Researcher: The target is a plasmid stabilization protein from Planctomycetia.

Target sequence: MNGRISKRRAAERDLVDVFHYYLSKKTLKTARGFLTQAEATFERLAKMPSLGTRYHLPGRDDVEVRYMPISRFRMYIVFYRPATDGVEILRVIHGARDIESLAGLHPG

Starting nanobody, numbered sequentially: QVKLEESGGGLVQAGGSLRLSCAASGRPISDYSVGWFRQTPGKERELVAAIIDNPGITHYADSVKGRFTISRDNAKSTVYLQMNSLKPEDTAVYYCAALDLLTGAAYWGPGTQVTVSS

Here is the predicted structure of the unmutated complex.
């Protein structure tokens, strides 16, 4: 039996934004590859919600948030919550974009 | 709010090694991606190395590839920069910076001096 995957609207928009980024900067194959690997990562998390690393929300230790890099696209990090029978996907965020920008470096 | 403190800087002969440490308190270092930066007087700060948590993805400036290694010990809430085969050009103040993985908020340490003599 497969665990459930639900996505918040913000996560759906994050996925669309990353897809369009790869479509414009790389190829359709890469853009589709990103979505395939994101979904594969979500499926792994739904089967084993404790796989990711705990993220510590300031002031909200009653809310469990975890994160895990997307396979083969590991600069992108899935933020999620364990749910009763699966996971809720909260965001998909580039984990180092701003640090590279601090030094004037491009992502990648 | 995370507080960062660098240590391990000092004076070393060319060809030598140093290990810098960046210790985090307040929040665990695992909530952040971490970069080491360096700056010489009159120049802009440059990224030397970065590590993204889990499983630690690393990035290096071309000038240090093969010589420097960034690593993370989440149990000690510390990020390290192992600097080997040091050159006089590596002389700088080295800073660690942490970016909150979710929010992008940035935090800086006060810096540590590395001086490589010829």
């Amino acid at each position: 039996m497969n665990g459930r995957i639900s996505k918040r609207r913000a996560a759906e928009r994050d996925l669309v934004d990353v897809f369009h980024y790869y479509l414009s900067k790389k190829t359709l194959k890469t853009a589709r590859g990103f979505l395939t690997q994101a979904e594969a990562t979500f499926e792994r998390l739904a089967k084993m919600p404790s796989l990711g690393t705990r993220y510590h929300l300031p002031g909200r230790d009653d809310v469990e948030v975890r994160y895990m890099p997307i396979s083969r696209f590991r600069m992108y990090i899935v933020f999620y919550r364990p749910a009763t029978d699966g996971v809720e996907i909260l965001r998909v965020i580039h984990g180092a974009r701003d640090i590279e920008s601090l030094a004037g470096l491009h992502p990648g | 709010q995370v507080k960062l403190e660098e240590s391990g800087g000092g004076l070393v002969q060319a060809g030598g090694s140093l290990r810098l440490s960046c210790a985090a308190s307040g929040r665990p270092i695992s909530d952040y991606s971490v970069g080491w930066f360096r700056q010489t007087p009159g120049k802009e700060r440059e990224l030397v190395a970065a590590i993204i948590d889990n499983p630690g993805i690393t990035h290096y400036a071309d000038s240090v590839k093969g010589r420097f290694t960034i690593s993370r010990d989440n149990a000690k809430s510390t990020v390290y920069l192992q600097m080997n085969s040091l050159k006089p050009e590596d002389t700088a103040v080295y800073y660690c910076a942490a970016l909150d993985l979710l929010t992008g908020a940035a935090y800086w340490g006060p810096g540590t001096q590395v001086t490589v003599s010829s």

Modeller: All structures and binding effects here come from computation, not measurement.

Researcher: Does the Arg27Thr/Gly35Arg/Gly56Phe mutant lose affinity for the target?

Modeller: Yes, predicted affinity falls sharply. In the starting binder, Arg27 in CDR1 hydrogen-bonds to target Tyr55 and His56, Gly35 grazes target Ile99, and Gly56 makes no lasting contact. The mutant cannot be placed reliably, so lost bonds or crowding at position 35 are only possible causes.

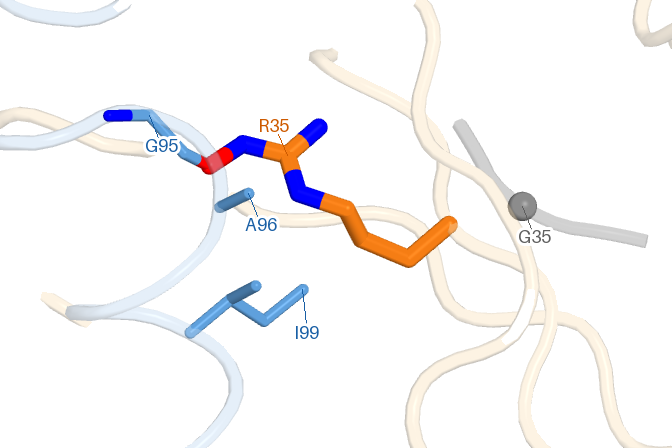
Gly35Arg near target Gly95, Ala96 and Ile99, with the old residue gray, the new orange and the target blue. Only one of the repeated predictions is pictured each time, with dashes for its possible hydrogen bonds; the text goes by what most predictions agree on, which may be fewer bonds.

Researcher: Give me a call on Ile52Asn/Pro55Tyr/Ile57Phe: keep, cut, or indifferent?

Modeller: Cut; predicted binding worsens. The new CDR2 tyrosine adds a hydrogen bond to target Thr53, and the phenylalanine trades target Arg74 for Ala96. But binder Asn52 loses isoleucine's fit against target Met75, Gly95 and Ala96, a patch that probably prefers a nonpolar partner.

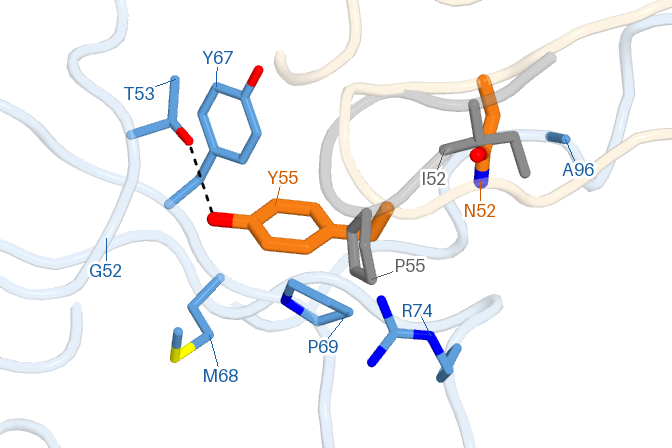
Pro55Tyr and Ile52Asn with target Thr53, Tyr67, Arg74 and Ala96.

Researcher: Suppose someone swaps in Asp53Asn. Is that an upgrade for binding?

Modeller: Yes, a predicted upgrade, and it becomes the working design. This CDR2 residue exchanges a hydrogen bond to target Tyr67 for one to the Arg74 backbone, and meets target Ile77. A neutral amide may be easier to bury there than a charged carboxylate.

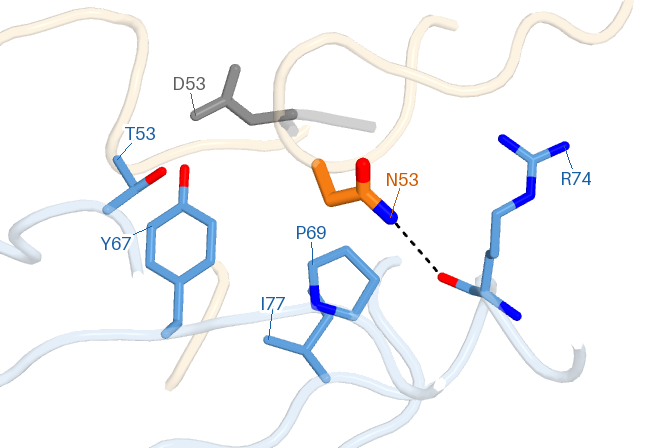
Asp53Asn with target Tyr67, Arg74 and Ile77.

Researcher: Does Ser30Tyr cost affinity?

Modeller: Yes, modelled affinity drops. The backbone bond to target Tyr67 survives, and the ring reaches target Thr53 and His56. However, binder Arg27 and Asn53 lose their hydrogen bonds to target Tyr55 and Arg74 respectively, suggesting that the added bulk disturbs its neighbours.

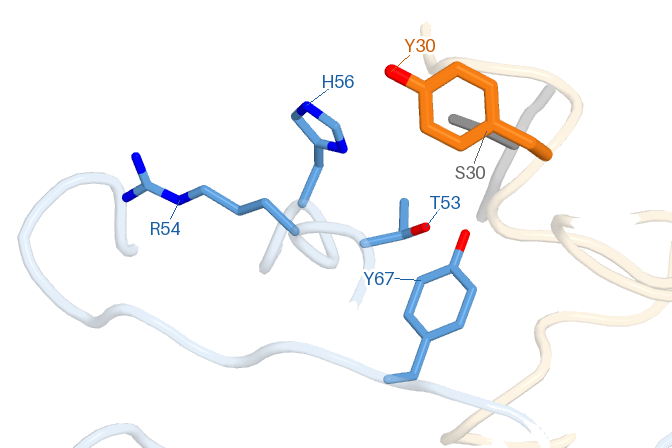
Ser30Tyr with target Thr53, His56 and Tyr67.

Researcher: Keep, cut, or indifferent on Gly35Leu/Ile52Ser/Leu101Met?

Modeller: Cut; computed binding is far worse, with no dependable pose to explain it. In the working design, Gly35 lies by target Ile99, Ile52 covers target Met75, Gly95 and Ala96, and Leu101 in CDR3 meets target Tyr67, Ile77 and Phe79. Any of these fits could be spoiled.

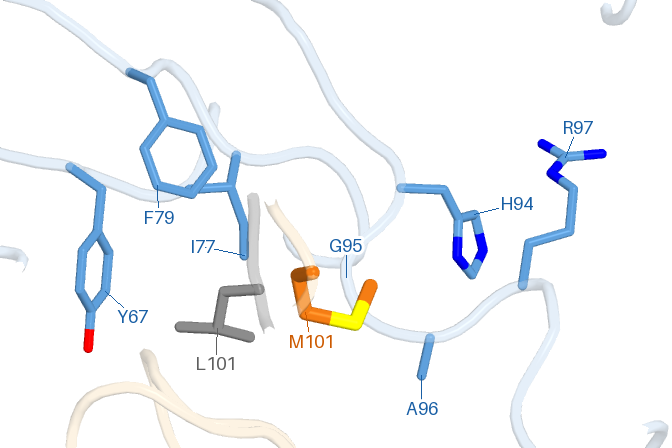
Leu101Met laid onto the earlier design's pose, near target Tyr67, Ile77 and Phe79.

Researcher: Would Ile57Gln/Leu99Tyr/Leu102Pro be an upgrade?

Modeller: No, a large predicted downgrade. The tyrosine adds contact with target Asp98, but the glutamine loses target Met75 and the proline loses target Arg91. Hydrogen bonds from binder Ser33 and Asn53 also vanish. Proline restricts the backbone and may distort CDR3.

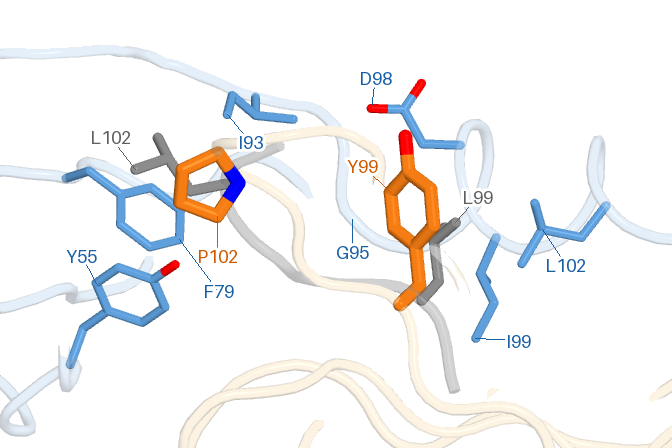
Leu102Pro and Leu99Tyr with target Tyr55, Phe79, Asp98 and Ile99.

Researcher: Does Ile52Met/Asn54Gln/Ile57Phe lose affinity?

Modeller: Yes, the predicted loss is large. The glutamine extends beyond target Tyr67 to Tyr55 and His56, while the methionine leaves target Met75 and Ala96 and the phenylalanine leaves target Arg74. The binder shifts and its Arg27 loses its hydrogen bonds, so the altered CDR2 may be displacing CDR1.

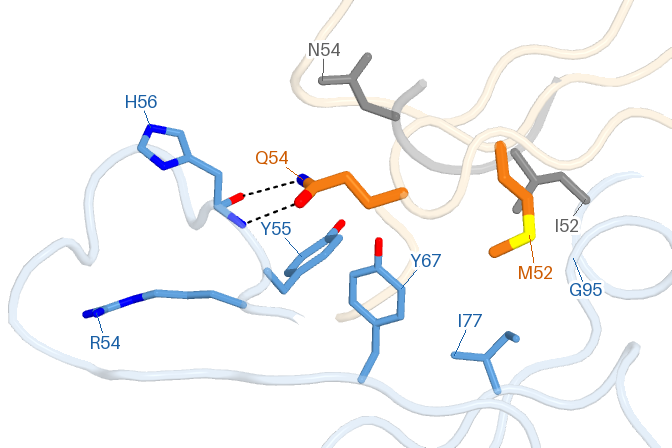
Asn54Gln and Ile52Met near target His56, Tyr67 and Ile77, with the old binder laid onto the new pose.

Researcher: What is your call on Val34Ile/Pro55Leu/Leu99Arg?

Modeller: Keep; predicted binding improves, and all three carry forward. Binder Arg99 retains leucine's contacts with Ile99 and Leu102 on the target helix and adds a salt bridge to Asp98. Binder Leu55 settles against target Tyr67, Pro69 and Ile77, where proline had no stable contact. Both plausibly help, while position 34 still only brushes target Ile99.

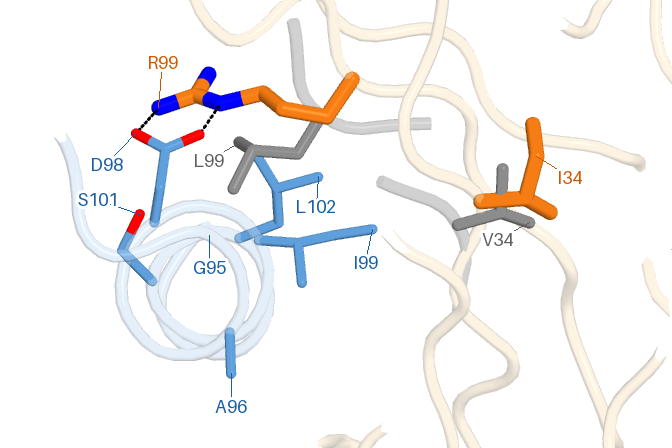
Leu99Arg and Val34Ile with target Asp98, Ile99 and Leu102.

Researcher: Suppose Asn53His/Asn54Gly/Ala106Gly goes in. Is that an upgrade?

Modeller: No, a modelled downgrade. The histidine adds target Tyr55 to its Tyr67 contact, and binder Gly54 keeps the backbone bond to target Tyr67. Binder Gly106 mostly loses touch with target Leu102. The glycines may loosen the loops, but the contacts give no clear cause.

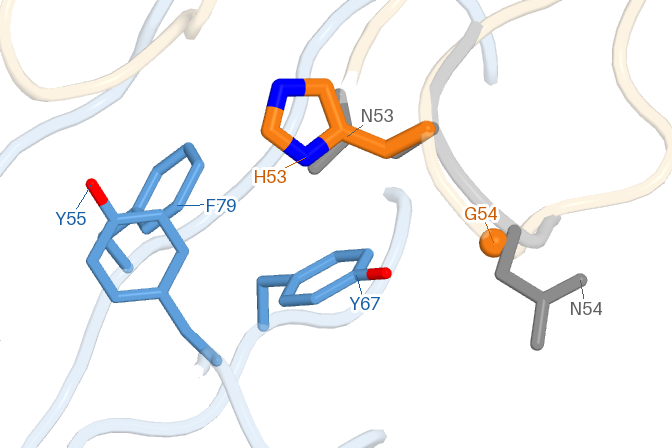
Asn53His and Asn54Gly with target Tyr55, Tyr67 and Phe79.

Researcher: Is affinity lost with Asn53His/Arg99Phe/Thr103Pro?

Modeller: Yes, a great deal in the prediction. The histidine reaches target Tyr55 and Phe79, and the proline, like threonine, only skims target Tyr55. The phenylalanine lies along the target helix but cannot form the salt bridge to Asp98, a likely part of the cost.

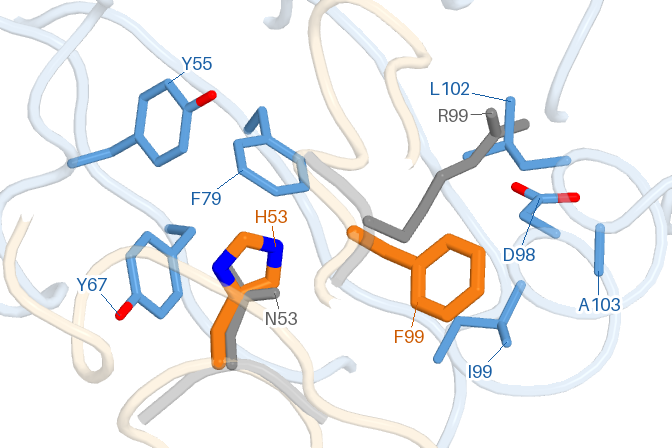
Arg99Phe and Asn53His with target Tyr55, Tyr67, Asp98 and Ile99.

Researcher: Give me a call on Arg27Val/Asp31Leu/Ser33Asn.

Modeller: Cut; expected binding is much weaker. The valine loses target Pro58 and the leucine gives up aspartate's hydrogen bond to target His56. The pose moves, and new bonds from binder Leu31 and Asn33 to target Tyr55 and Gly95 apparently fail to compensate.

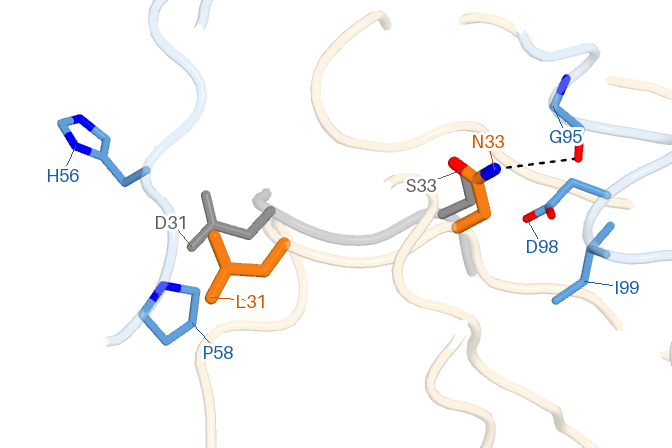
Asp31Leu and Ser33Asn with target His56, Pro58 and Gly95.

Researcher: Would swapping in Asn54Asp/Leu102Phe/Thr103Leu upgrade binding?

Modeller: Yes, a computed upgrade, giving a new working design. Binder Phe102 adds target Leu57 and Leu90 to its contacts, and Leu103 rests against target Leu57 and Pro58, where threonine hardly engaged. Better nonpolar coverage by CDR3 is the likely gain, since binder Asp54 simply preserves the backbone bond to target Tyr67.

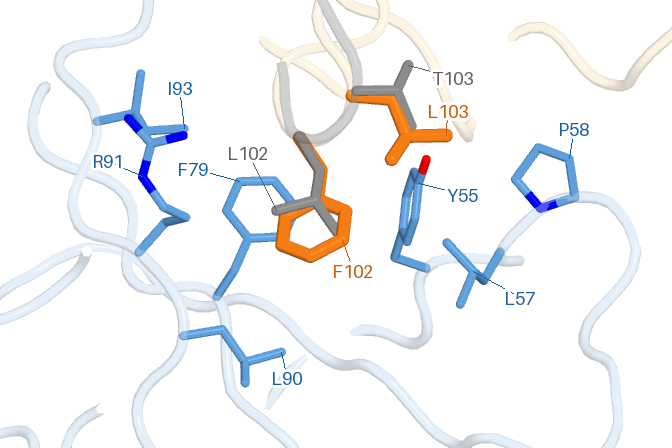
Leu102Phe and Thr103Leu with target Leu57, Pro58, Phe79 and Leu90.

Researcher: Does the Gly35Ile/Arg99His/Leu101Tyr mutant lose affinity?

Modeller: Yes, modelled affinity drops steeply. The isoleucine gains contact with target Ile99, but the histidine loses the salt bridge and arginine's hold on target Ile99 and Leu102. The tyrosine also loses target Ile77 and Asp98. A poorer CDR3 fit seems to outweigh the gain.

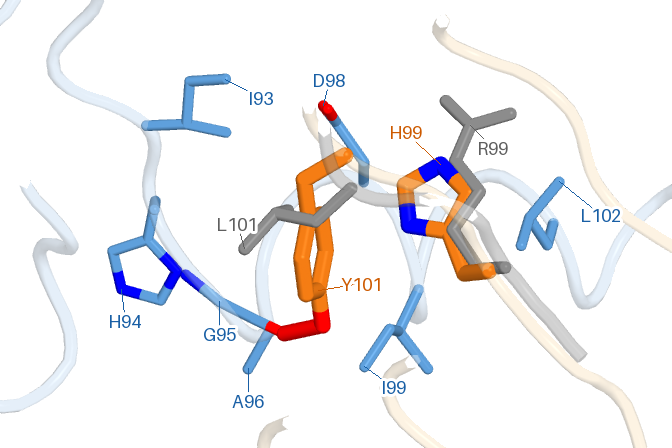
Leu101Tyr and Arg99His with target Ile93, Gly95, Asp98 and Ile99.

Researcher: Arg99Met alone: keep, cut, or indifferent?

Modeller: Cut; predicted binding weakens. Methionine still touches target Asp98 and Ile99, but the salt bridge and the contact with target Leu102 disappear. This single substitution shows that arginine itself matters in the model, probably through both charge and reach.

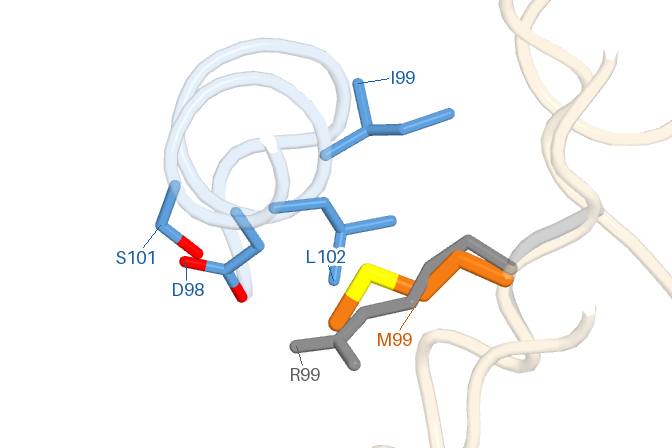
Arg99Met with target Asp98, Ile99 and Leu102.

Researcher: Suppose someone introduces Arg27His/Ile52Leu/Asp100Ile. An upgrade?

Modeller: No, a large computed downgrade. The histidine loses arginine's bond to the target His56 backbone, and the leucine loses target Ile77. The isoleucine reaches target Leu57 and Pro58 but sacrifices aspartate's hydrogen bond to target Tyr55. Extra nonpolar contact may be a poor exchange for those polar anchors.

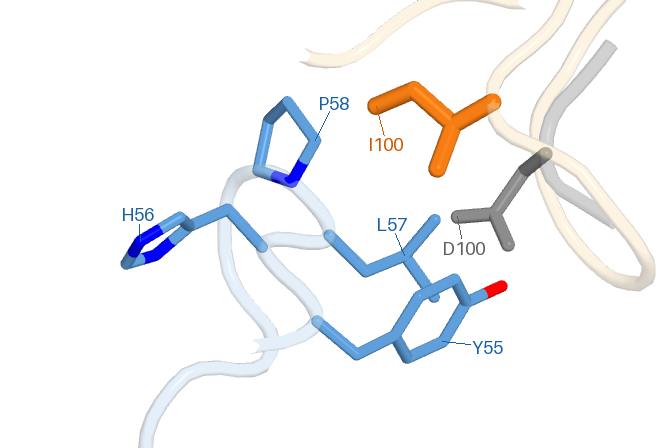
Asp100Ile with target Tyr55, Leu57 and Pro58.

Researcher: Does Ser33Ala/Phe102Leu/Ala106Gly lose affinity?

Modeller: No, it gains predicted affinity and becomes the working design. Binder Ala33 sits against target Ile99, which serine only grazed, and a methyl group should suit that nonpolar neighbour. Yet the restored leucine gives up target Leu57 and Leu90, and the glycine draws back from target Leu102, so the contacts explain the gain only partly.

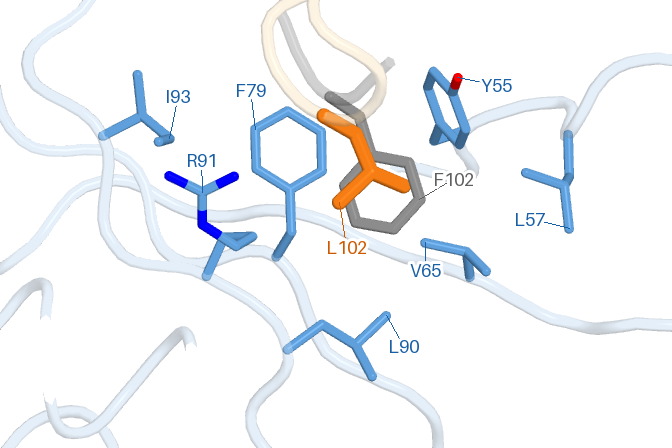
Phe102Leu with target Tyr55, Leu57, Phe79, Leu90 and Arg91.

Researcher: Your call on Ile34Phe/Ala97Ile/Ala98Pro?

Modeller: Cut; modelled binding worsens. Position 34 stays marginal, the new isoleucine firms up contact with target Leu102, and the proline loses alanine's faint touch there. That does not explain the loss, though strain at the bases of the binder's loops might.

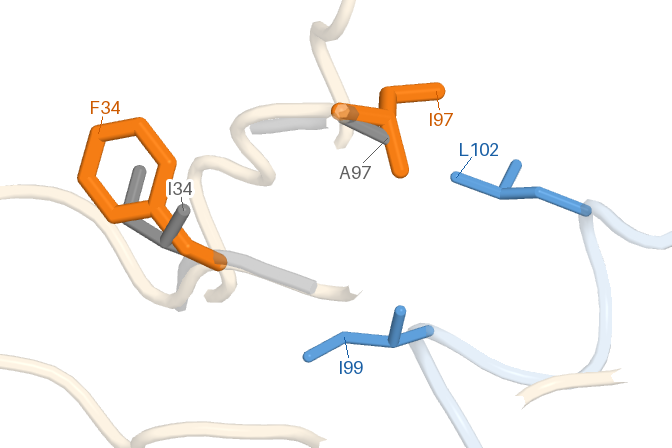
Ala97Ile and Ile34Phe with target Ile99 and Leu102.

Researcher: Would Leu55Ile/Arg99Ile/Leu103Pro be a step up?

Modeller: No, a large predicted step down. Binder position 55 keeps the same partners, but position 99 loses its salt bridge to target Asp98, and the proline abandons target Leu57 and Pro58. The CDR3 substitutions are the likelier causes.

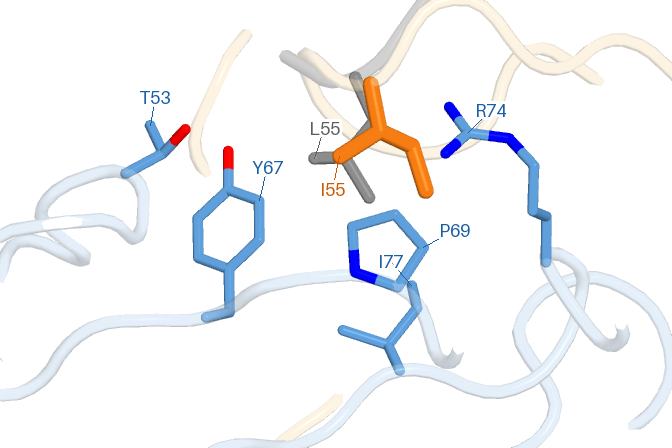
Leu55Ile with target Tyr67, Pro69 and Ile77.

Researcher: Does Ala50Tyr/Asp54Tyr/Ala97Val give up affinity?

Modeller: Yes, expected affinity declines. Binder Tyr50 and Val97 engage the target helix more than the alanines did, and Tyr54 spreads over target Thr53, Tyr67, Met68 and Pro69. But position 54 loses its backbone bond to target Tyr67, and binder Asp31 its bond to target His56, which may outweigh the added contact.

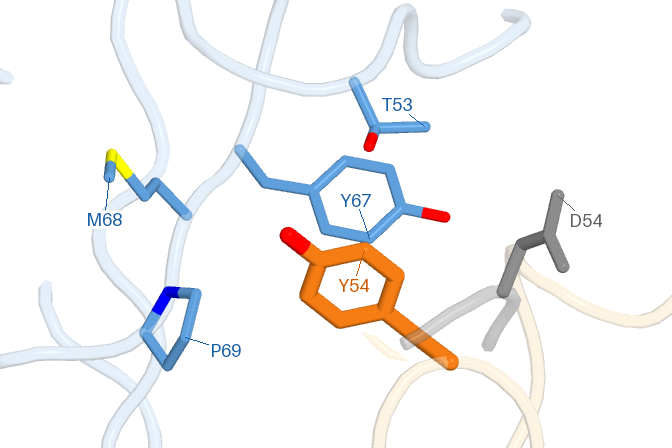
Asp54Tyr with target Thr53, Tyr67, Met68 and Pro69.

Researcher: Which design is best overall?

Modeller: The one carrying Ser33Ala/Val34Ile/Asp53Asn/Asn54Asp/Pro55Leu/Leu99Arg/Thr103Leu/Ala106Gly. It is predicted to bind far better than the start, with a confidently modelled interface.

Final sequence: QVKLEESGGGLVQAGGSLRLSCAASGRPISDYAIGWFRQTPGKERELVAAIINDLGITHYADSVKGRFTISRDNAKSTVYLQMNSLKPEDTAVYYCAARDLLLGAGYWGPGTQVTVSS

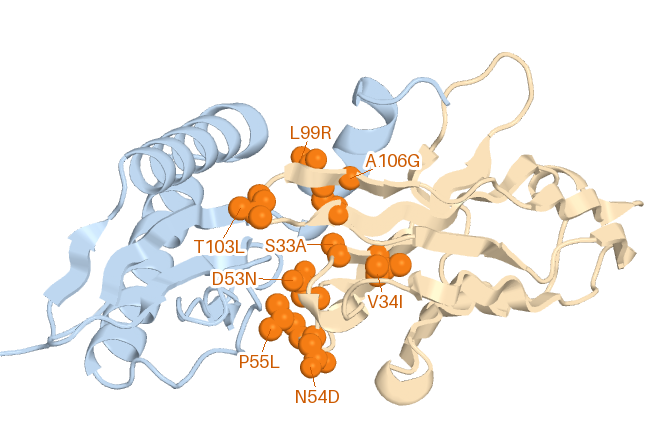
The whole final complex, with the target pale blue, the binder pale orange and side chains that differ from the start as orange spheres.

Researcher: What does this target want from a binder?

Modeller: Single substitutions give the firmest lessons. The predictions favor binder Arg99, lying along the target helix and pairing with its Asp98, neutral asparagine over aspartate at 53, and serine over tyrosine at 30.

The rest is inferred from combined substitutions. The predictions favor binder leucines on the target's nonpolar surfaces: position 55 against Tyr67, Pro69 and Ile77, 101 against Phe79 and Ile93, 102 against Tyr55 and Phe79, and 103 against Leu57 and Pro58. Phenylalanine also appears acceptable at 102. Binder Ile52 and a small Ala33 complete the packing. Around it, the favored designs keep hydrogen bonds from binder Arg27 and Asp31 to target His56, from Asp100 to target Tyr55, and from the position 54 backbone to target Tyr67.

The predictions disfavor mutants that enlarge binder Gly35, replace Ile52, put proline in CDR3, or trade polar anchors for bulk, even when the bigger side chain touches more of the target.